Fitting an antibody Fv to the bacterial toxin Doc

The site on the bacterial toxin Doc posed a problem of mixed chemistry. Its helices placed arginines, lysines and an aspartate beside small hydrophobic patches, so a binder had to cover nonpolar surface in the company of charges that prefer water.

The target sequence was: MTEPIWINLRVIKAFHDRQINEHGGLPGLRDEGLLLSALSRPENSYHYSDPKPDVAELAAAYGFGLAKNHPFNDANKRTALIAMRLFLKLNGYDLAASPEDKYKTIIRVAASDISENELAQWIRKNLEEIKS

The starting Fv was: VH: EVQLVESGGGLVQPGRSLRLSCTASGFTGALQLRSWVRQAPGKGLEWVAEIRGFDDSSHTEYAESVKGRFTISRDDSKSIVYLQMNSLRTEDTALYYCTREQVGSYGLLPYSGIYMDVWGKGTTVTVSS VL: DIQMTQSPSSVSASVGDRVTITCRASQSKGILVNWYQQKPGKAPKLLIYASNILESGVPSRFSGSGSGTDFTLTISSLQPEDFASYFCQQTYNVPLTFGGGTKVEME

In silico complex, binder last:
Amino acid sequence: MTEPIWINLRVIKAFHDRQINEHGGLPGLRDEGLLLSALSRPENSYHYSDPKPDVAELAAAYGFGLAKNHPFNDANKRTALIAMRLFLKLNGYDLAASPEDKYKTIIRVAASDISENELAQWIRKNLEEIKS
Amino acid sequence: EVQLVESGGGLVQPGRSLRLSCTASGFTGALQLRSWVRQAPGKGLEWVAEIRGFDDSSHTEYAESVKGRFTISRDDSKSIVYLQMNSLRTEDTALYYCTREQVGSYGLLPYSGIYMDVWGKGTTVTVSS
Amino acid sequence: DIQMTQSPSSVSASVGDRVTITCRASQSKGILVNWYQQKPGKAPKLLIYASNILESGVPSRFSGSGSGTDFTLTISSLQPEDFASYFCQQTYNVPLTFGGGTKVEME
């Protein structure tokens, strides 16, 4: 099994900037430490878990971490969706769910209505392999 | 359409200071990541500094060759980014470009990446005795 | 720091030639490479980002490829307006670094 390509801090910040630029909201970080924590946790889980987490569990860790940690002033839920999709795409997958279903799911995560494991199951159910 | 215009270049003696300005137009609201790239006569491109954000947690980064001597800053009310260049050396002689750093739109990228999509025409800094 | 080694430093070519420029990164951690064109007296212009995505308005004769540490820019049929210098760039980590450039000049 090949180690996944991880989300780069510079890239996720740039995507957040673009979301604010295009859709509005209060720019910037509320807490950079919470962002770093959310981004490092999937990589740490991969290195320390046995059995190793799958791509859906790693994407869920990104989405759950960003939605729950709330590191940005605004657009945390949208950035969580971007992070899940970006991580999956970097690693040869995408989410095959409607935009409405994606949004409803991340709202439930933020509201503590579904767990990280439940998010992973939802991702796994909607996982699509990208043909190169 | 975003345009970037640099100004403030000139001829200065080594050890002196100069402040470059990069004025942006065509912006609609949100923060933008901007950087300075320089090109010595007949040479390649060298990234100098970047800034993102304008709140208390704004982020700046510098090339090692300028760290401690150059300071990038911004005034968002005027849509200007500055490069304060202190303790100038002859090797700082270059054409200085202001650029915008960008990522692809959410729906386009299978991969992550940041690129410089808007460049100014540059302002020339000459450091000689 | 990530170094970008670009080759060749120059190439002499004629209109219609296929030109290939290479760029090697000193590290392989998921780096994507941008390519810029610079004509004499002008600012650089983005051609390709994310290693293989063509910027809007750039002719389809330009293409990018590569992964890991090895990346290429290809001009499939050189046109008179393509005589210029070309630079690769990585933006994975600061310092952001460019290749040393490749001057494409008329034979």
């Amino acid at each position: 099994m090949t180690e996944p390509i991880w989300i780069n801090l510079r890239v996720i910040k740039a995507f957040h900037d673009r979301q604010i630029n295009e859709h509005g909201g209060l720019p910037g970080l509320r807490d950079e430490g919470l962002l770093l924590s959310a981004l490092s946790r999937p990589e740490n889980s991969y290195h320390y878990s046995d059995p190793k987490p799958d791509v859906a569990e790693l994407a869920a860790a990104y989405g759950f971490g960003l939605a729950k940690n709330h590191p940005f002033n605004d657009a945390n839920k949208r950035t969580a969706l971007i992070a899940m999709r970006l991580f999956l795409k970097l690693n040869g997958y995408d989410l095959a769910a409607s935009p409405e279903d994606k949004y409803k799911t991340i709202i439930r995560v933020a509201a503590s209505d579904i767990s990280e494991n439940e998010l992973a199951q939802w991702i796994r159910k909607n996982l699509e392999e990208i043909k190169s | 359409e975003v345009q970037l215009v640099e100004s403030g270049g000139g001829l200065v003696q080594p050890g002196r200071s100069l402040r470059l300005s990069c004025t942006a137009s065509g912006f609609t609201g949100a923060l933008q990541l901007r950087s300075w790239v320089r090109q010595a006569p007949g040479k390649g491109l060298e990234w100098v500094a970047e800034i993102r954000g304008f709140d208390d947690s704004s982020h700046t980064e510098y090339a090692e060759s300028v760290k401690g001597r150059f300071t990038i800053s911004r005034d968002d009310s005027k849509s200007i980014v500055y490069l304060q260049m202190n303790s100038l050396r002859t090797e700082d002689t270059a054409l200085y470009y202001c650029t915008r750093e960008q990522v692809g739109s959410y729906g386009l990228l299978p991969y992550s990446g940041i690129y410089m999509d808007v460049w100014g025409k540059g302002t020339t800094v000459t450091v000689s005795s | 720091d990530i170094q970008m080694t670009q080759s060749p430093s120059s190439v002499s070519a004629s209109v219609g030639d296929r030109v290939t420029i290479t760029c090697r990164a000193s590290q392989s951690k998921g780096i994507l490479v941008n390519w810029y064109q610079q004509k004499p007296g002008k600012a650089p212009k983005l051609l390709i980002y994310a290693s293989n995505i063509l910027e809007s308005g750039v002719p389809s004769r330009f293409s990018g490829s590569g992964s890991g540490t090895d990346f290429t820019l290809t001009i499939s049929s050189l046109q008179p307006e393509d005589f210029a210098s070309y630079f690769c760039q990585q933006t994975y980590n600061v310092p952001l670094t460019f290749g040393g450039g490749t001057k494409v000049e008329m034979e």

All structures were predictions, and each effect on binding was computed from them rather than measured. H: and L: mark the binder's heavy and light chains, unprefixed residues belong to Doc, and numbering is sequential along each chain.

At the start, H:Glu50 and H:Glu101 formed salt bridges with Arg10, while H:Val103 and H:Ile114 of CDR-H3 covered the patch around Ala14. Each trial was built on, and compared with, the best design so far, the incumbent.

1. With H:G104Q, predicted affinity decreased. This CDR-H3 glycine had only grazed Phe15 and Arg18, and the glutamine variant could not be placed reliably. The loop may have needed glycine's small size or backbone freedom.

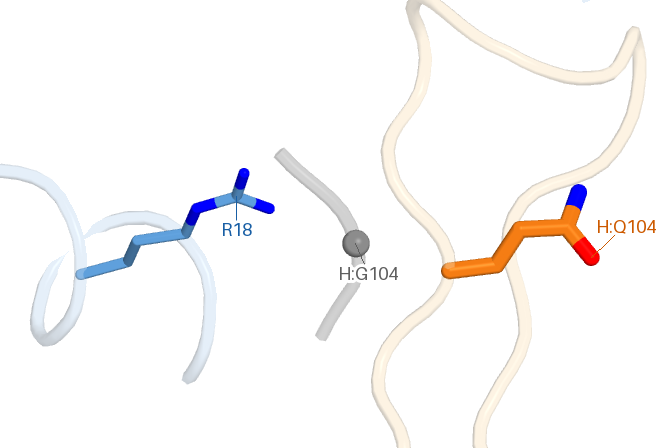
H:G104Q is shown near Arg18, with the old side chain gray, the new one orange and target residues blue, as in all close-ups. These views use one predicted model apiece and draw its polar contacts as dashes; only those that persist from model to model count as bonds in the text.

2. H:Q32R + H:E50Y + H:Y115F underperformed badly in silico. H:Gln32 had brushed Asn21 and H:Tyr115 had brushed Arg18, whereas H:Glu50 in CDR-H2 had paired with Arg10. Removing that acid was a plausible cost, but with three mutations and an uncertain pose, the cause stayed open.

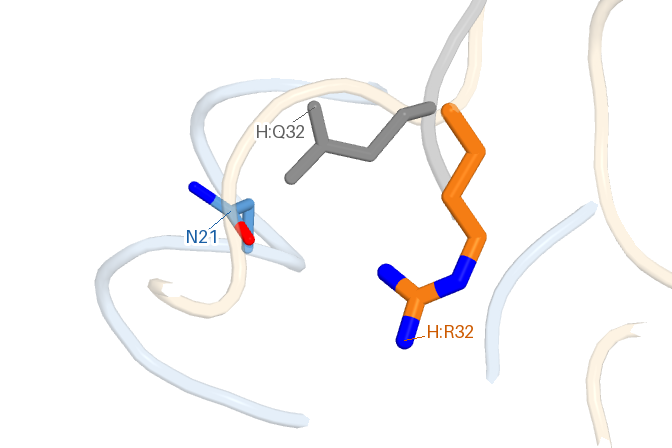
H:Q32R is shown near Asn21, with the variant laid onto the earlier design's pose.

3. H:I114Q was predicted to be severely damaging. The isoleucine had rested against Arg10, Val11 and Ala14, and without it no dependable binding pose emerged. A polar amide was probably a poor substitute for branched hydrocarbon on this patch.

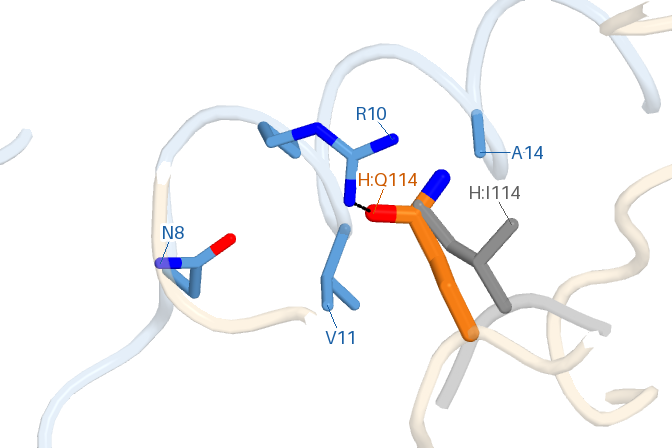
H:I114Q is shown with Asn8, Arg10, Val11 and Ala14.

4. Under H:L109D + H:I114F + L:T91E, the modelled interface deteriorated sharply. H:Leu109 had skimmed Phe15 and Lys89, and L:Thr91 had shared a backbone hydrogen bond with Arg10. The new contacts could not be trusted. Phenylalanine may have been too bulky for the place of H:Ile114, although either new acid could also have been responsible.

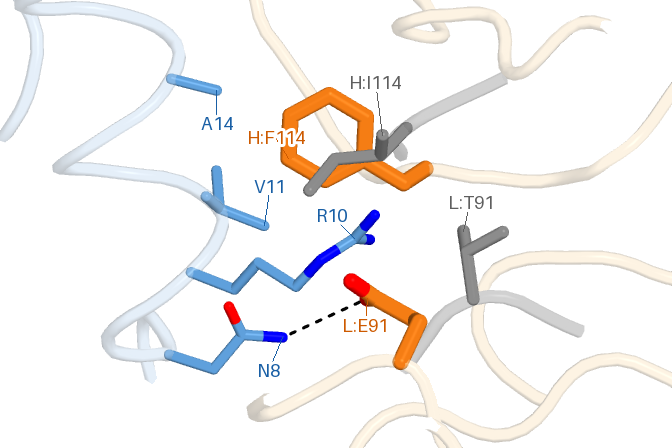
H:I114F + L:T91E is shown with Asn8, Arg10, Val11 and Ala14.

5. L:V94Q was expected to reduce affinity greatly. This CDR-L3 valine had made only marginal contact with Arg10, and the variant's placement was uncertain. So slight a contact did not explain so large a loss.

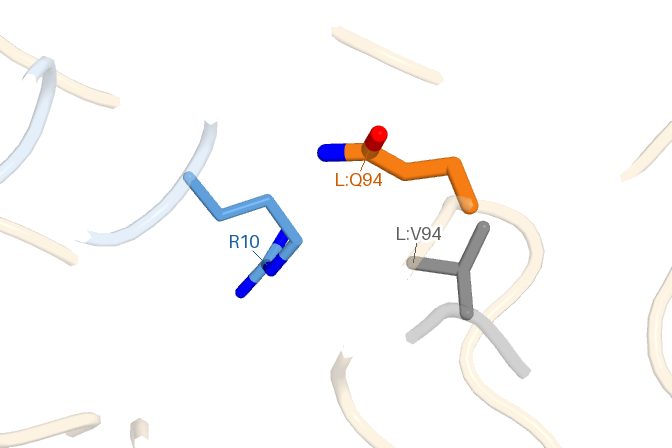
L:V94Q is shown beside Arg10.

6. H:L31Y + H:Q102R + H:V103L underperformed in silico. H:Leu31 had lain against Pro27, H:Gln102 against Arg18, and H:Val103 across Ala14, Phe15 and Arg18. No convincing pose remained. An arginine beside Arg18 might have been repelled, but that mutation was never tested alone. The starting design was still the incumbent.

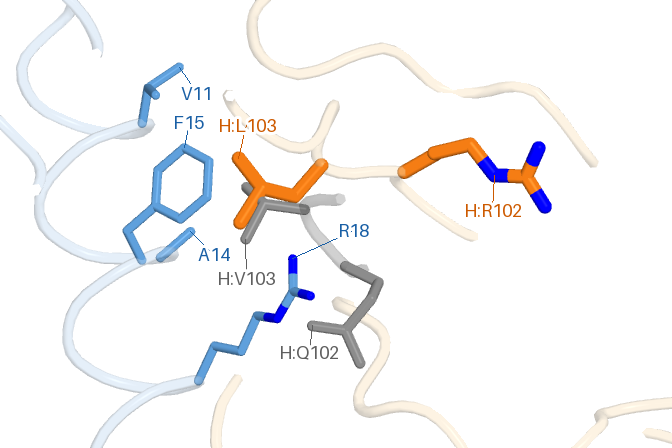
H:V103L + H:Q102R is shown with Val11, Ala14, Phe15 and Arg18.

7. With H:Q32L, predicted affinity increased greatly. Where the CDR-H1 glutamine had scarcely reached Asn21, leucine settled against Asp17, Arg18 and Asn21. H:Phe54 also gained packing with Asp17 and Asn21, although H:Val103 lost its packing with Arg18. Even charged and polar side chains have carbon stems, and leucine probably exploited them. This variant became the incumbent.

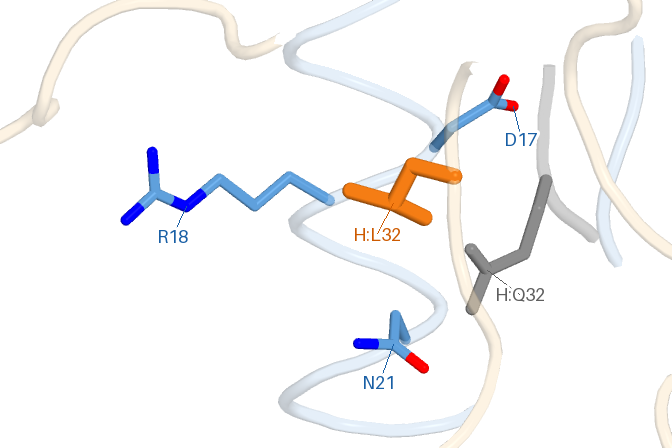
H:Q32L is shown with Asp17, Arg18 and Asn21.

8. H:V103F + H:G104V + H:G107E was predicted to be highly damaging. Within CDR-H3, phenylalanine kept valine's contacts and added packing against Arg18, but H:Val104 lost the backbone hydrogen bond that glycine made to Arg18 in the incumbent. H:Glu107 only skirted Arg85 and Lys89, forming no salt bridge. Together with the first trial, this suggested that replacing H:Gly104 contributed.

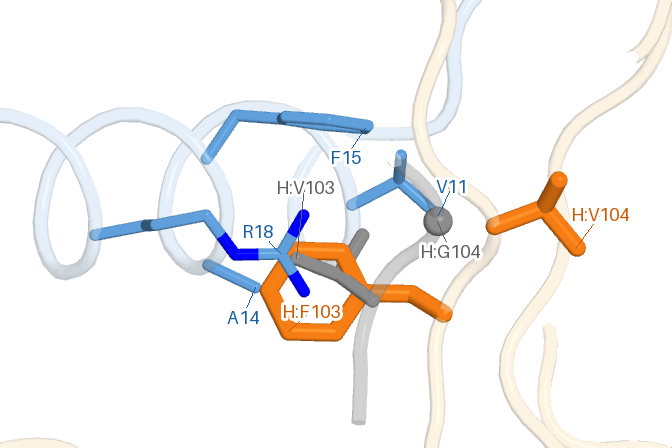
H:V103F + H:G104V is shown with Val11, Ala14, Phe15 and Arg18.

9. H:G107A left predicted affinity essentially unchanged. Glycine had lightly touched Arg85, while alanine made a backbone hydrogen bond to Lys89, and a salt bridge appeared between L:Lys29 and Glu43. These bonds brought no net benefit, perhaps because they competed with water, and the incumbent stayed.

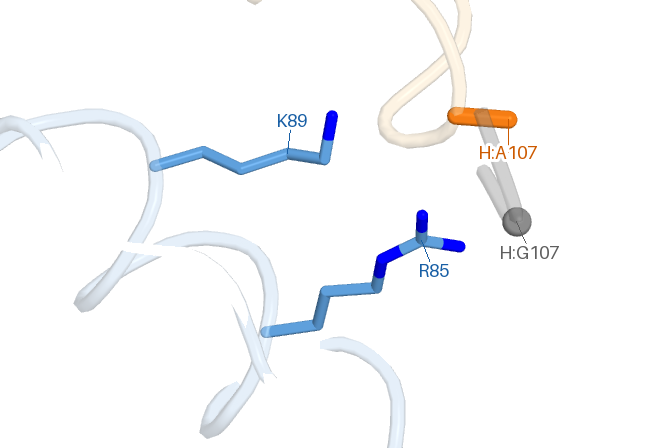
H:G107A is shown with Arg85 and Lys89.

10. H:V103L was predicted to be tolerated, without advantage. Leucine preserved the packing against Ala14 and Phe15 and the backbone hydrogen bond to Arg18, and also leaned on that arginine. The position apparently had room for a slightly larger aliphatic group. The mutation was not kept.

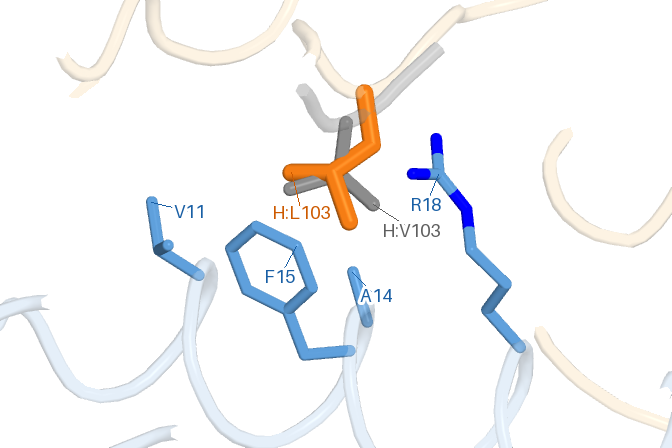
H:V103L is shown with Val11, Ala14, Phe15 and Arg18.

11. L:G30N performed about as well as the incumbent in silico. In CDR-L1, asparagine turned a glancing contact with Ile5 into packing. That contact was probably too peripheral to matter, and glycine was retained.

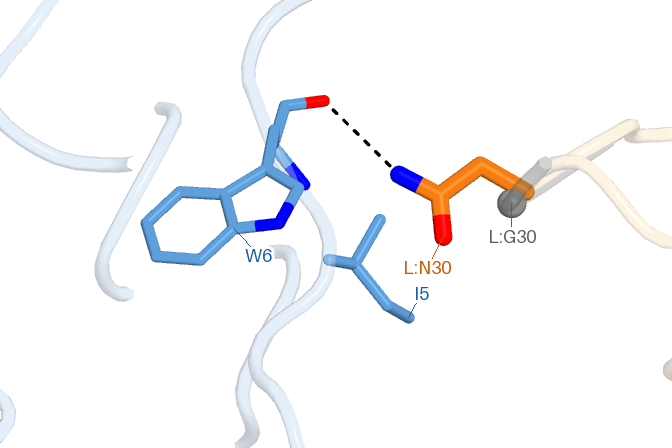
L:G30N is shown with Ile5 and Trp6.

12. With H:S57Y + L:T91W + L:L96D, predicted affinity fell steeply. Each new side chain gained contacts: H:Tyr57 with Pro27 and Gly28, L:Trp91 with Asn8 and Val11, and L:Asp96 through a salt bridge to Arg10, which leucine had hardly touched. However, H:Glu101 lost its own bridge to Arg10. The added acid may have displaced an established partner, or the tryptophan may have crowded the site.

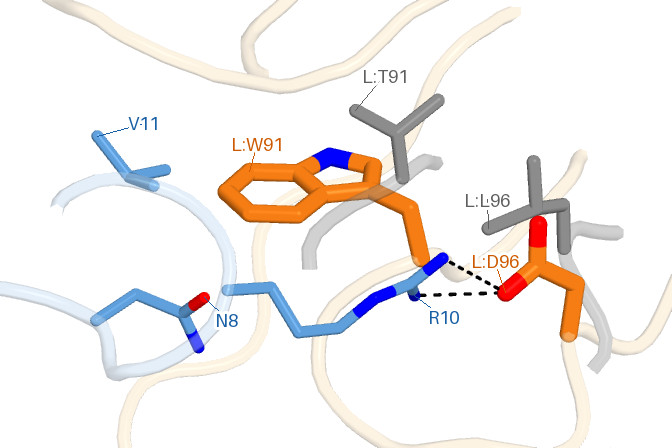
L:T91W + L:L96D is shown with Asn8, Arg10 and Val11.

13. H:P110D + L:T91E + L:Y92T was expected to reduce affinity markedly. H:Asp110 converted a faint contact with Lys89 into a salt bridge, and both CDR-L3 positions kept their backbone hydrogen bonds. Other heavy-chain contacts appeared, while H:Phe54 slipped off Asp17. The contacts did not readily explain the loss, though threonine presumably covered less of Asn8 than tyrosine had.

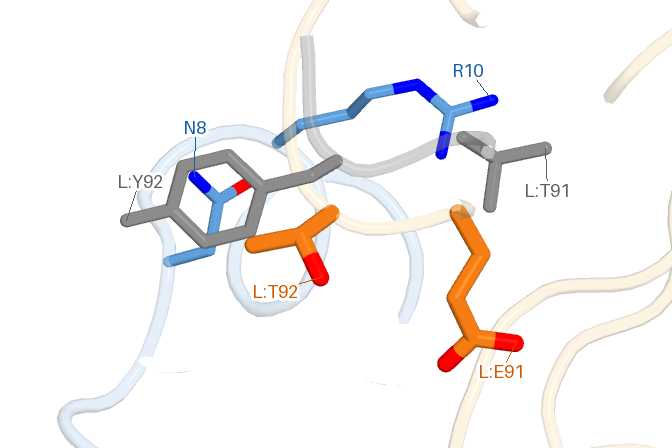
L:Y92T + L:T91E is shown with Asn8 and Arg10.

14. H:L109Y + L:N93W + L:V94Q underperformed by a wide margin in silico. H:Tyr109 and L:Gln94 firmed up light contacts with Lys89 and Arg10, respectively, while L:Trp93 merely grazed Asn8. Elsewhere, H:Leu32 lost Arg18 and H:Phe54 lost Asp17. L:V94Q was a reasonable suspect, having fared poorly alone in the starting design.

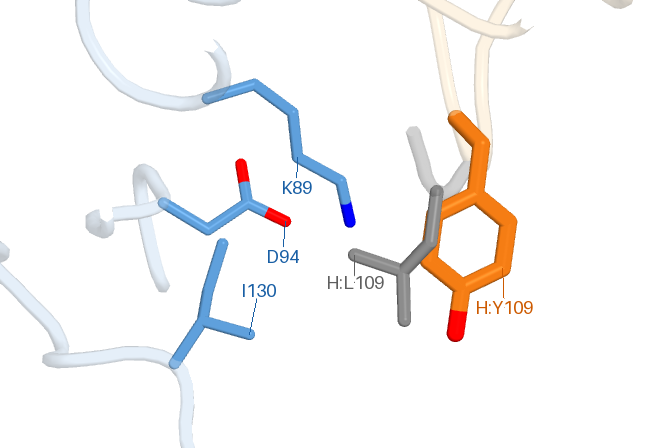
H:L109Y is shown with Lys89, Asp94 and Ile130.

15. H:Y106N was predicted to be tolerated, with little change either way. In the incumbent, this CDR-H3 tyrosine lay against Phe15 and Ile82, whereas asparagine held no lasting contact with Doc. The ring's packing therefore seemed dispensable, but the mutation was not carried forward.

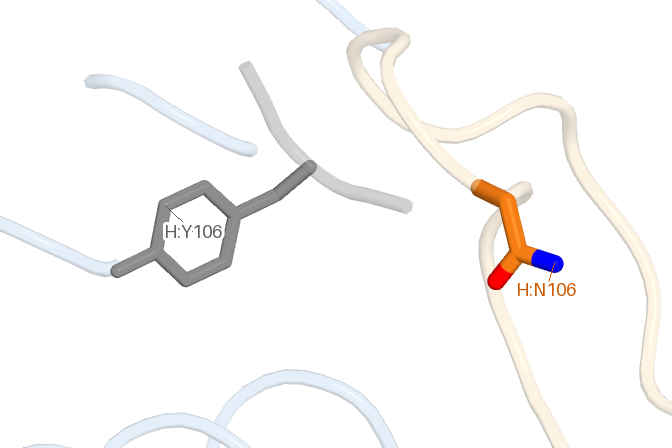
H:Y106N is shown with the old binder laid onto the new pose and no target residue close enough to draw.

16. With H:A30S + H:L33W + H:L108G, the modelled interface improved. H:Leu33 had lacked a stable contact, but tryptophan spread across Arg10, Lys13 and Ala14 and hydrogen-bonded to Asp17. An indole offers both a broad face and an NH donor, which plausibly suited this mixed surface. H:Ser30 gained a backbone hydrogen bond to Asn21, and H:Gly108 made one to Arg85 in place of leucine's to Lys89. H:Leu31 now covered Ala14, Asp17 and Arg18, taking the latter two from H:Leu32. No mutation could be credited alone, and all three entered the incumbent.

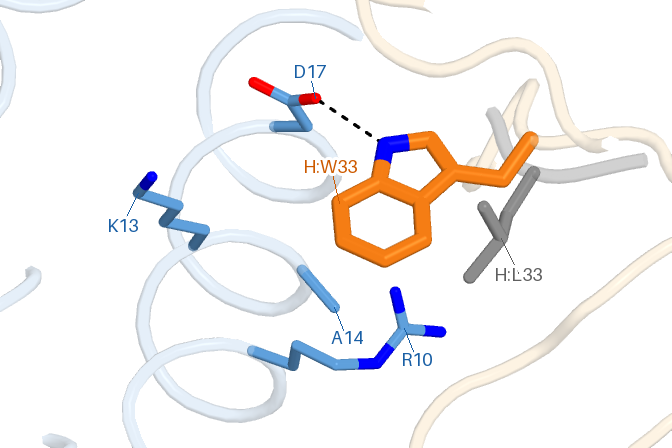
H:L33W is shown with Arg10, Lys13, Ala14 and Asp17.

17. H:G53E was expected to reduce affinity drastically. The CDR-H2 glycine had made a backbone hydrogen bond to Asp17, and the variant yielded no reliable pose. Glutamate probably brought both bulk and negative charge too close to that aspartate, and the incumbent stood.

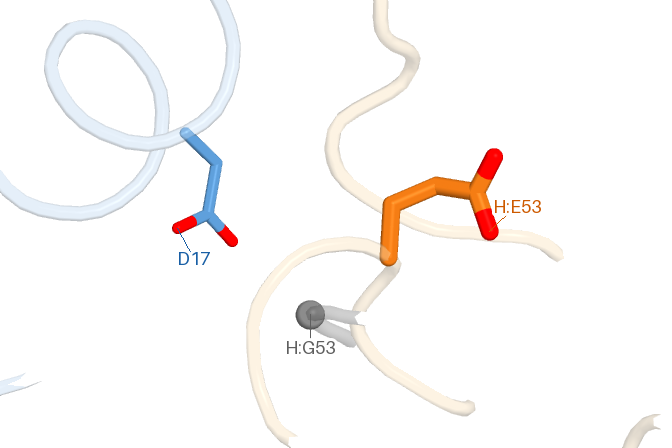
H:G53E is shown near Asp17, with the variant laid onto the earlier design's pose.

The best design overall carried H:A30S + H:Q32L + H:L33W + H:L108G. It far outperformed the start in silico, and its interface was predicted with confidence.

Its sequence was: VH: EVQLVESGGGLVQPGRSLRLSCTASGFTGSLLWRSWVRQAPGKGLEWVAEIRGFDDSSHTEYAESVKGRFTISRDDSKSIVYLQMNSLRTEDTALYYCTREQVGSYGGLPYSGIYMDVWGKGTTVTVSS VL: DIQMTQSPSSVSASVGDRVTITCRASQSKGILVNWYQQKPGKAPKLLIYASNILESGVPSRFSGSGSGTDFTLTISSLQPEDFASYFCQQTYNVPLTFGGGTKVEME

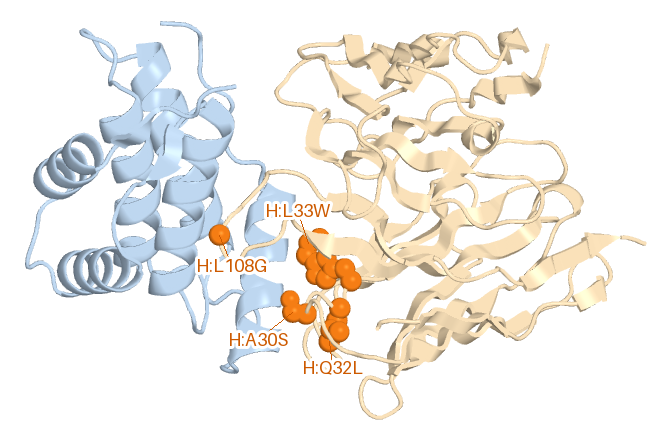
The whole final complex is shown with Doc pale blue, the binder pale orange and side chains that differ from the start as orange spheres.

What did Doc want from a binder? The predictions favored hydrophobic cover along the helix from Arg10 to Asn21. H:Leu32 and H:Ile114 had the clearest support, since each far outperformed glutamine in a single-mutation comparison. H:Leu31, H:Trp33 and H:Phe54 extended that cover, and H:Val103 could equally be leucine. Around this core, the favored design kept the acids H:Glu50 and H:Glu101 on Arg10, along with backbone hydrogen bonds from H:Gly53 to Asp17, L:Thr91 to Arg10 and L:Tyr92 to Asn8.

The predictions argued against replacing H:Gly53 or H:Gly104 with larger residues, and against glutamine in place of L:Val94. Every variant that added an acid fared much worse despite the basic surface, although most also carried other mutations. Extra peripheral contacts earned little, and the models preferred close nonpolar packing on the helix, with the existing salt bridges to Arg10 left intact.